# Designing an antibody against a helical face of a nucleotidyl transferase domain

Let's begin with an arginine. It sits on a helix, right beside the only tryptophan in our target, a polymerase nucleotidyl transferase domain-containing protein from the TACK group of archaea. That helix and a neighbouring one form the site we are going to explore.

Here is the target: MVNYDYLIKDARMRQDVFKKLDKYLRIIKEVVRSIDPDAEVYLFGSVAENRYALSSDIDVLVITNADPGIVLEKLWRAGIGPPFEVHIRMPNELVYYERFSN

And here is our starting binder, an antibody Fv: VH: EVQLVQSGAEVKKPGSSVKVSCKASGGNFDDYAISWVRQAPGQGLEWMGGILPYIDKTNYAQKFQGRVTITADESTSTAYMELSSLRSEDTAVYYCARGGISDVPNLDSWGQGTLVTVSS VL: NFMLTQPHSVSESPGKTVTISCTRSSGSITSDDVYWYQQRPGSAPTTVIYRNNKRPSGVPDRFSGSIDSSSNSASLTISGLKTEDEADYYCQSYDSSSNNLVFGGGTKLTVL

A model of the two together, with the target as the first chain:
């Protein structure tokens, strides 16, 4: 038996996130920089290239020396979860993502 | 500095509802997690629920689920708590308190409290 | 949810040191940070310790917090007691499984 109430609730949640995307990205930057003031935050993938669908994940790259577990936990407490997919990487790993950051 | 100013005291009859407001000033309201905490006379602090106003996401203590509604209005930087089906044991001081989004559980600013008296 | 248990009251003389315990009923005290609040009569609470052992600006260094995993408890220690420290003290933690805040029952500190 398919739970259509769950699917409708999920679709409405995702729609709200995309409408408020700039606000969510600001919150992500603020949380991350509270841990590491030098952290960098980038949007990448299909959302960054403006070719996304409502079902798309929102890929966010966080460049920081901070512990990934601490960063992800604080983001979760601030309401950052699906559809965001947050990737925590060290500064020396940025070269692997530069072709996607535009 | 963050300041939270709550609406004034209320006297209510059993079975009615009350809606308490909490207006924030200072800082950016989008950076707040607002909690509602009550304290009955001579008793301890009791968390009722909270809201992340920037995404309109609420969470309620199980004891109050179904009776409490927490909302926020970003345009006025105001959070609200409505408690329905009031009983005499709901007589308490109701506080709003702020946690910053970088440390949500840390209630680092508190409103002055709102006394709600439920009596016949 | 878990519970946080505090002694109902403690008392000590000015200049002395007092420790207020906060024991977690289930799960580990180390799973979630512990916060401490001071509440004077007729006033709203104020934070005196956040994230286990850190002091907000303006809180004297005679206030300190600690965690003891072996007794599954947190402690607030106030050294050099002053009469102005007479207040109710609450520990609080976060239950990450339910996203709820949990308060201890509170401890009345009397400075004699």
């Amino acid at each position: 038996m398919v739970n259509y109430d769950y699917l409708i609730k999920d679709a409405r949640m995702r729609q709200d996130v995309f409408k408020k995307l700039d606000k969510y990205l600001r919150i992500i930057k603020e949380v991350v920089r509270s841990i590491d003031p030098d952290a960098e935050v980038y949007l990448f993938g299909s959302v960054a290239e403006n070719r996304y669908a409502l079902s798309s994940d929102i890929d966010v790259l966080v460049i920081t020396n901070a512990d990934p577990g601490i960063v992800l936990e604080k983001l979760w407490r601030a309401g950052i979860g699906p559809p965001f997919e947050v990737h925590i990487r060290m500064p020396n790993e940025l070269v692997y993502y530069e072709r996607f950051s535009n | 500095e963050v300041q939270l100013v709550q609406s004034g005291a209320e006297v209510k009859k059993p079975g009615s509802s009350v809606k308490v407001s909490c207006k924030a000033s200072g800082g950016n309201f989008d950076d707040y997690a607002i909690s509602w905490v009550r304290q009955a006379p001579g008793q301890g602090l009791e968390w009722m629920g909270g809201i992340l106003p920037y995404i309109d996401k609420t969470n309620y203590a199980q004891k109050f689920q179904g009776r409490v509604t927490i909302t926020a209005d970003e345009s006025t930087s105001t959070a609200y708590m409505e408690l329905s089906s009031l009983r005499s044991e709901d007589t308490a001081v109701y506080y709003c308190a702020r946690g910053g989004i970088s440390d949500v559980p840390n209630l680092d600013s508190w409103g002055q409290g709102t006394l709600v008296t439920v009596s016949s | 949810n878990f519970m946080l248990t505090q002694p109902h009251s403690v008392s000590e003389s000015p200049g002395k040191t007092v420790t207020i315990s906060c024991t977690r009923s289930s799960g580990s005290i180390t799973s979630d940070d512990v916060y401490w609040y001071q509440q004077r009569p007729g006033s709203a609470p104020t934070t005196v310790i956040y994230r286990n052992n850190k002091r907000p600006s303006g809180v004297p260094d005679r206030f300190s917090g600690s965690i003891d995993s072996s007794s599954n408890s947190a402690s607030l220690t106030i050294s050099g007691l002053k009469t102005e420290d007479e207040a109710d003290y609450y520990c609080q933690s976060y239950d990450s499984s339910s996203n709820n805040l949990v308060f201890g029952g509170g401890t009345k500190l009397t400075v004699l």

Every structure and binding effect I describe is a computed prediction, and none has been measured. Binder residues carry the label VH or VL, for the heavy or light chain, and are numbered sequentially along each chain. Unlabelled residues belong to the target. Each mutant is made from, and compared with, the best design so far, which I call the working design.

## The heavy-chain loops

Our first mutant combines VH Y54F in CDR-H2 with VH S102T in CDR-H3, and predicted binding improves. The starting design has no reliable placement on the target, so we have no old contacts to compare. Now VH Phe54 rests against Lys23, Tyr24 and Ile27 and makes a backbone hydrogen bond to Lys20, while VH Thr102 lies against Glu30 and Ser34.

Dropping a hydroxyl may make the ring easier to bury, and threonine adds a methyl group for packing, but we cannot credit either mutation alone. Both enter the working design.

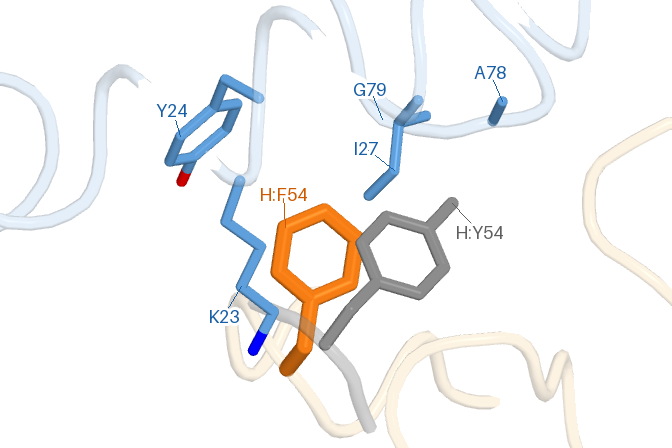
Here is VH Y54F, with the old side chain gray, the new one orange, and target Lys23, Tyr24, Ile27, Ala78 and Gly79 blue. Throughout, dashed lines are the polar contacts of just the one model drawn; a bond that most other predictions lack is treated as absent in the text.

Next we examine VH D31S in CDR-H1, and the result is a large loss of predicted binding. VH Asp31 forms a salt bridge with Arg26, although it also sits near the like charge of Glu30. With serine, the complex can no longer be modelled with confidence. I infer that the attraction is worth more than the repulsion costs. The aspartate stays.

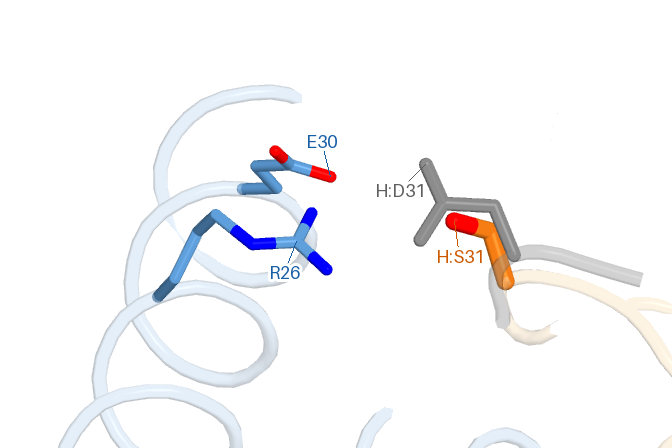
VH D31S is laid onto the earlier design's pose, beside target Arg26 and Glu30.

With VH K57Q in CDR-H2, the binder is predicted to hold the target less tightly. The lysine only grazes Trp76, and the glutamine only grazes Gly79. Elsewhere, VH Asp30 loses its packing against Lys23. Such small changes do not clearly explain the setback, and we keep the lysine.

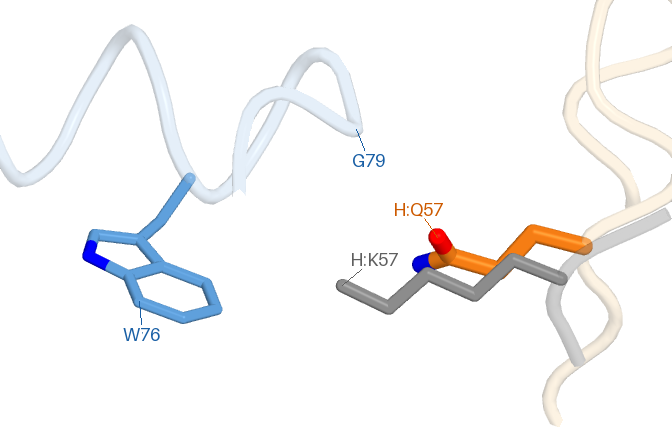
VH K57Q appears with target Trp76 and Gly79.

## Around the arginine's helix

As a result of VL D32Q in CDR-L1, a great deal of predicted affinity is lost. VL Asp32 pairs with Arg77, our opening arginine, while lying close to Glu73. Glutamine can form hydrogen bonds but has no charge, and the mutant finds no dependable binding position. Again, an aspartate facing an arginine seems useful despite an acidic neighbour, so it remains.

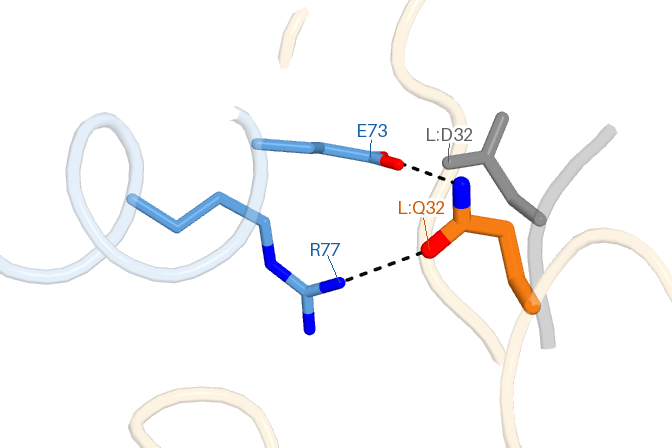
VL D32Q is shown near target Glu73 and Arg77.

The binder with both VH I101V in CDR-H3 and VL D33Q in CDR-L1 is a far weaker predicted hit than the working design. VH Ile101 nestles against Ile27 and Ala78, bridging the two helices, while VL Asp33 just brushes Lys74. After the mutations, the docking is uncertain. The shorter hydrophobic side chain, the missing charge or both could be responsible, and neither mutation is kept.

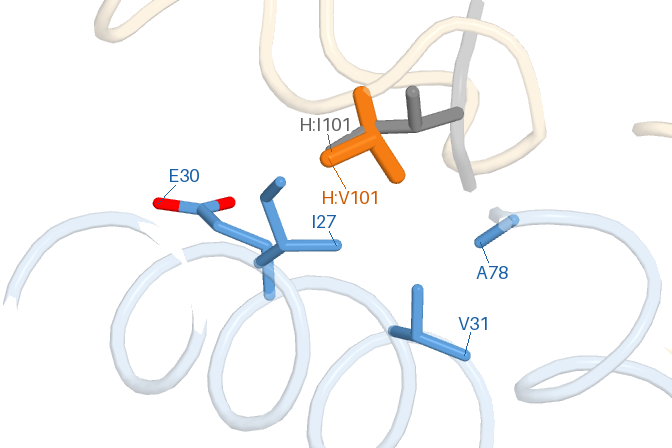
VH I101V is drawn among target Ile27, Glu30, Val31 and Ala78.

After VH K57W, back in CDR-H2, predicted binding is sharply reduced. We go from a glancing contact with Trp76 to no trustworthy arrangement of the complex. Glutamine and tryptophan both remove a positive charge, so that charge may matter, and the bulky indole may add a problem of fit. The lysine's own contact tells us little, but it stays.

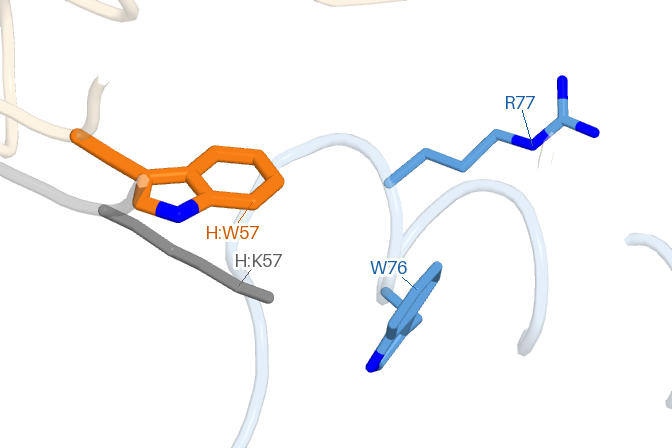
VH K57W is seen alongside target Trp76 and Arg77.

For VH I101H in CDR-H3, the computed result is a large loss of binding relative to the working design. Isoleucine offers Ile27 and Ala78 a branched hydrocarbon surface. Histidine is flat and polar, and it leaves the binder without a convincing placement. This nonpolar patch probably prefers the shape and greasiness of isoleucine, which we retain.

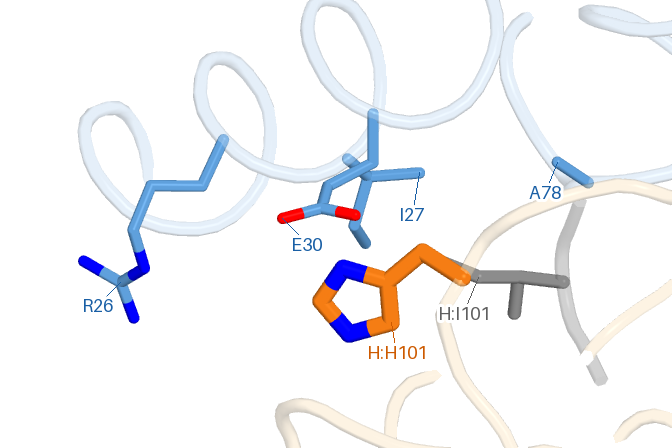
VH I101H is shown with target Arg26, Ile27, Glu30 and Ala78.

With VH K57Y in CDR-H2 and VH P105K in CDR-H3 together, the binder is expected to bind far less tightly. Beforehand, VH Lys57 skims Trp76 and VH Pro105 leans on Arg77. Afterwards, no reliable complex emerges. A lysine facing an arginine could be repelled, but an aromatic residue at VH 57 has already fared badly alone, so we cannot divide the blame. Both mutations are dropped.

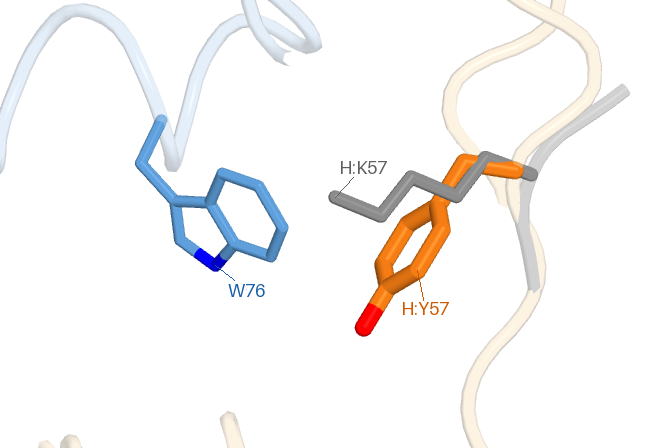
VH K57Y is overlaid on the earlier design's pose, next to target Trp76.

## The contacts at target Tyr24 and Arg77

Through VH I55N in CDR-H2, predicted affinity is gained. The isoleucine lies against Tyr24 and Gly79, whereas the asparagine makes a hydrogen bond to Tyr24. A salt bridge also appears between VH Glu74 and target Lys23. A small amide may suit this spot because it gives the tyrosine a polar partner, though the new salt bridge could contribute too. VH Asn55 joins the working design.

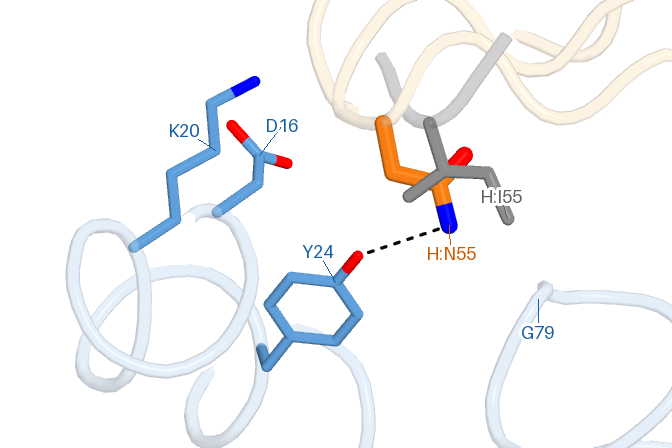
VH I55N is drawn with target Asp16, Lys20, Tyr24 and Gly79.

The binder carrying VH V104A in CDR-H3 is a weaker predicted hit. Valine presses against Arg77, while alanine keeps no steady contact with the target. Remember that arginine has a hydrocarbon stem as well as a charged tip, so it can make nonpolar contacts. Alanine is probably too short to reach it, and we keep valine.

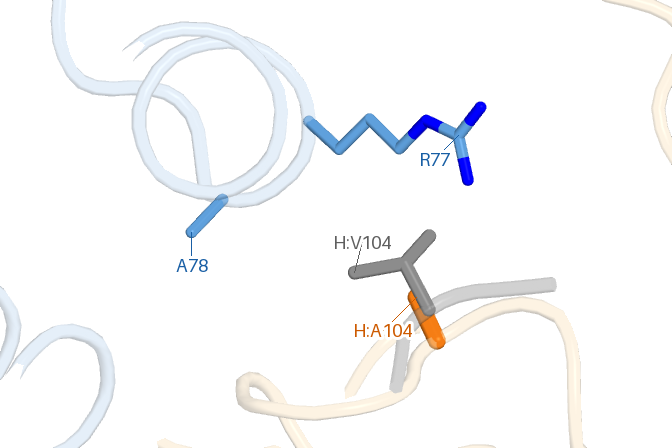
VH V104A appears beside target Arg77 and Ala78.

Predicted binding after VL Y94N, in CDR-L3, is greatly reduced. The tyrosine lies against Arg77. The asparagine still touches that residue and even adds a hydrogen bond to it, so the contacts alone would mislead us. My reading is that a broad ring gives arginine a surface that a small amide cannot replace. Tyrosine stays.

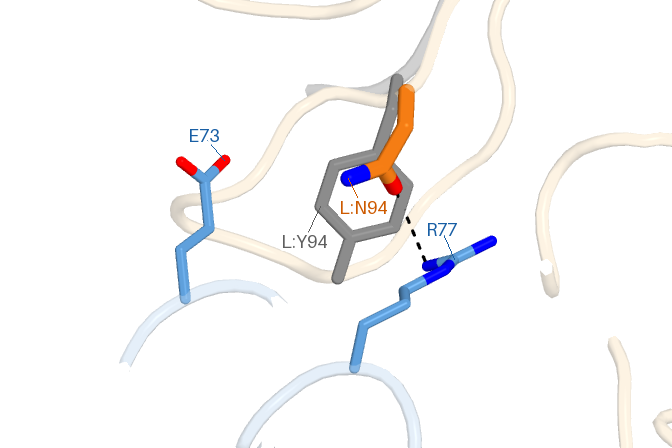
VL Y94N is shown with target Glu73 and Arg77.

When we examine VH N55K in CDR-H2, the result is a large predicted loss of binding. Asparagine has its hydrogen bond to Tyr24, but with lysine the binder's position becomes uncertain. The longer, positive side chain may sit poorly near Lys20. Evidently polarity alone is not enough here, and asparagine remains.

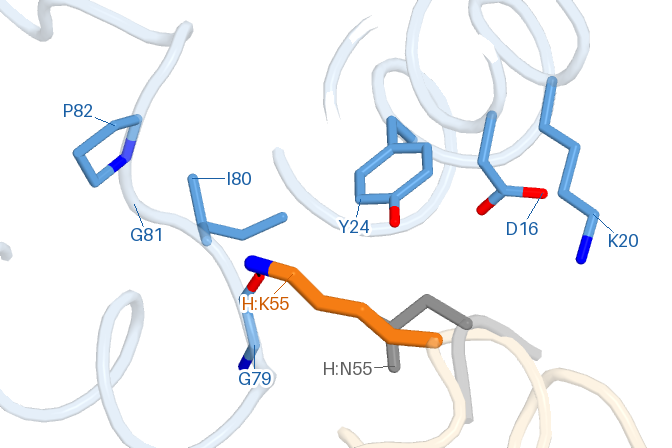
VH N55K is seen with target Asp16, Lys20, Tyr24 and the stretch from Gly79 to Pro82.

With VL Y94W in CDR-L3, the binder is predicted to bind about as tightly as before. Tryptophan rests on Arg77 just as tyrosine does. Set beside the asparagine mutant, this suggests that the aromatic face is what counts, perhaps through a cation–π interaction. The larger ring brings no clear advantage, so the working design keeps tyrosine.

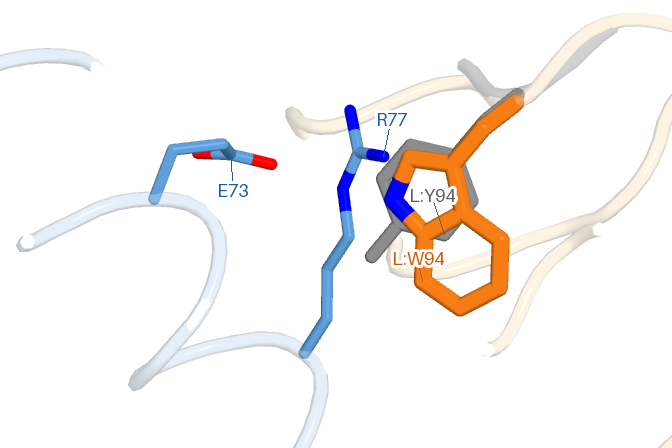
VL Y94W is drawn next to target Glu73 and Arg77.

## The charges at target Lys74 and Arg77

As a result of VL R51W in CDR-L2, much predicted affinity is lost. VL Arg51 sits close to Lys74, so you might expect removing its positive charge to help. Yet the tryptophan mutant has no well-defined binding mode, which that contact does not explain. The rigid ring may not fit, or the arginine may offer useful polar interactions. We keep it.

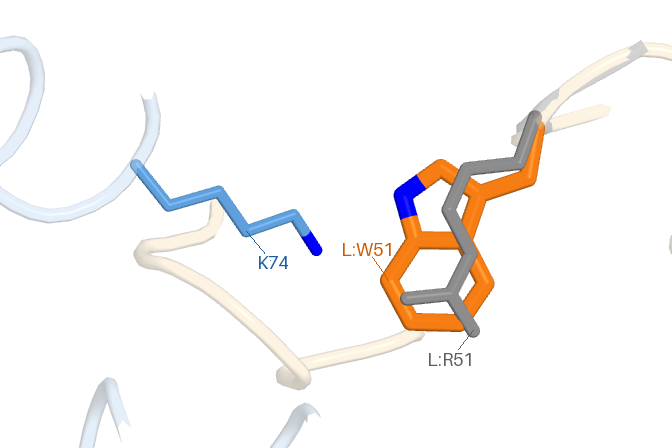
VL R51W is placed on the earlier design's pose, near target Lys74.

The binder with VH P105D in CDR-H3 is a stronger predicted hit than the working design. By this stage the proline makes only a faint contact with Arg77, and aspartate replaces that with a salt bridge. Around it, VH Asp31 gains a salt bridge to Lys23, VH Ile101 regains its packing against Ile27, and VH Thr102 adds a backbone hydrogen bond to Ser34.

There are costs: VH Asp30 stops packing against Lys23, VH Glu74 loses its bridge to that lysine, and VL Asp32 loses its bridge to Arg77. In effect, the arginine changes partners. The benefit probably reflects both the new pairing and the wider adjustment, and we carry VH Asp105 forward.

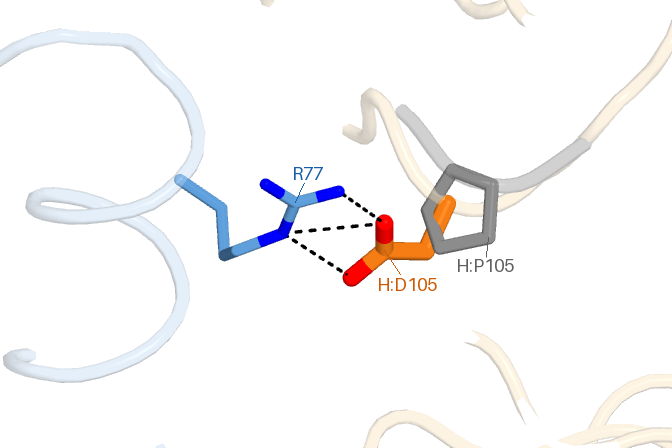
VH P105D is shown beside target Arg77.

After VL Y94P in CDR-L3, modelled binding is reduced. Tyrosine now lies against both Glu73 and Arg77, whereas proline scarcely reaches the arginine. VH Asp30 picks up a backbone hydrogen bond to Lys23, apparently too little to compensate. This again fits a preference for an aromatic ring, although proline may also reshape the loop. Tyrosine is retained.

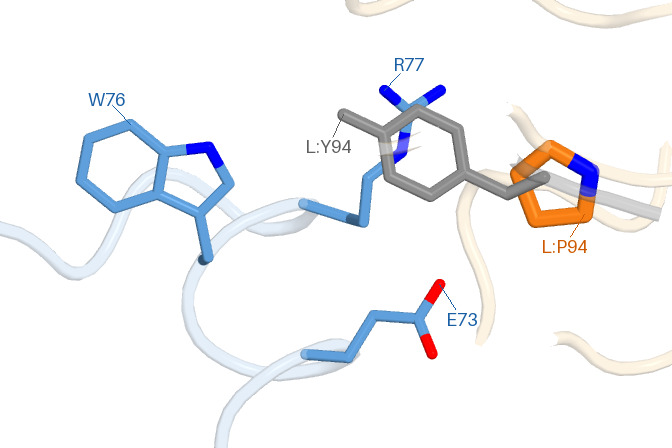
VL Y94P appears with target Glu73, Trp76 and Arg77.

For VH D103Q in CDR-H3, the result is a loss of predicted binding. A salt bridge to Lys74 becomes a hydrogen bond. The binder also loses the VH Asp31 bridge to Lys23 and the VH Ile101 contact with Ile27, and VH Asn55 shifts its hydrogen bond from Tyr24 to the backbone of Gly79.

In return, VH Asp30 touches Lys23 and VH Glu74 forms a salt bridge with Lys20. On balance, Lys74 seems to prefer a charged partner, which may also keep the other loops in register. The aspartate stays.

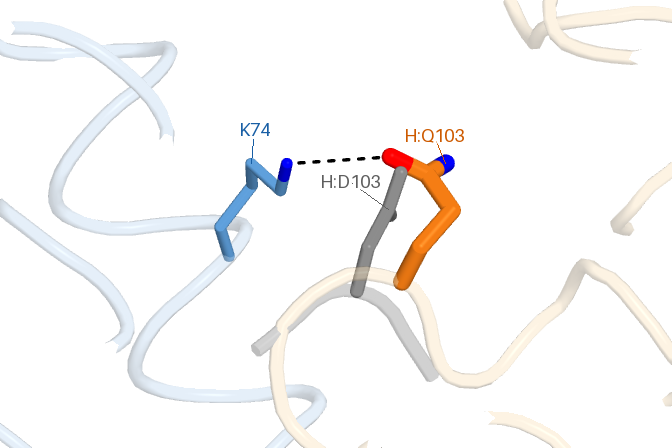
VH D103Q is drawn with target Lys74.

## The interface as a whole

The best design overall carries VH Y54F, I55N, S102T and P105D, with VL unchanged. Its predicted binding is far better than that of the starting design, though confidence in the modelled interface is only moderate.

Here is its sequence: VH: EVQLVQSGAEVKKPGSSVKVSCKASGGNFDDYAISWVRQAPGQGLEWMGGILPFNDKTNYAQKFQGRVTITADESTSTAYMELSSLRSEDTAVYYCARGGITDVDNLDSWGQGTLVTVSS VL: NFMLTQPHSVSESPGKTVTISCTRSSGSITSDDVYWYQQRPGSAPTTVIYRNNKRPSGVPDRFSGSIDSSSNSASLTISGLKTEDEADYYCQSYDSSSNNLVFGGGTKLTVL

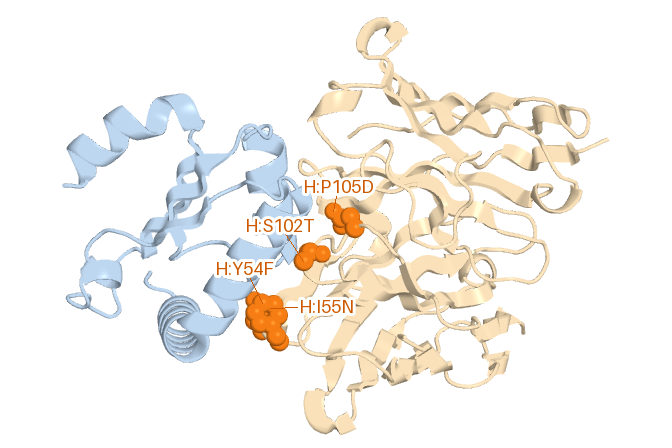
The whole final complex shows the target in pale blue and the binder in pale orange, with side chains that differ from the start as orange spheres.

So what does this target want? The predictions favor aspartates facing its positive charges: VH Asp31 at Lys23 and Arg26, VH Asp103 at Lys74, and VH Asp105 at Arg77. In the final model, VH Asp30 also pairs with Lys23, and VL Asp33 with Lys74. Around Arg77, they favor packing as well, from valine at VH 104 and tyrosine or tryptophan at VL 94.

They also favor isoleucine at VH 101 across Ile27 and Ala78, and a small neutral amide at VH 55 for Tyr24. VH Phe54 and VH Thr102 cover opposite ends of the helix running from Lys20 to Ser34, though their evidence comes only as a pair.

The predictions argue against neutralizing VH Asp31, VH Asp103 or VL Asp32, shrinking VH Val104 or VL Tyr94, and putting lysine at VH 55 or histidine at VH 101. They also favor keeping VH Lys57 and VL Arg51, the latter hydrogen-bonded to Ser34 in the final model. On this surface, a faint contact or a nearby like charge is not enough reason to replace a residue.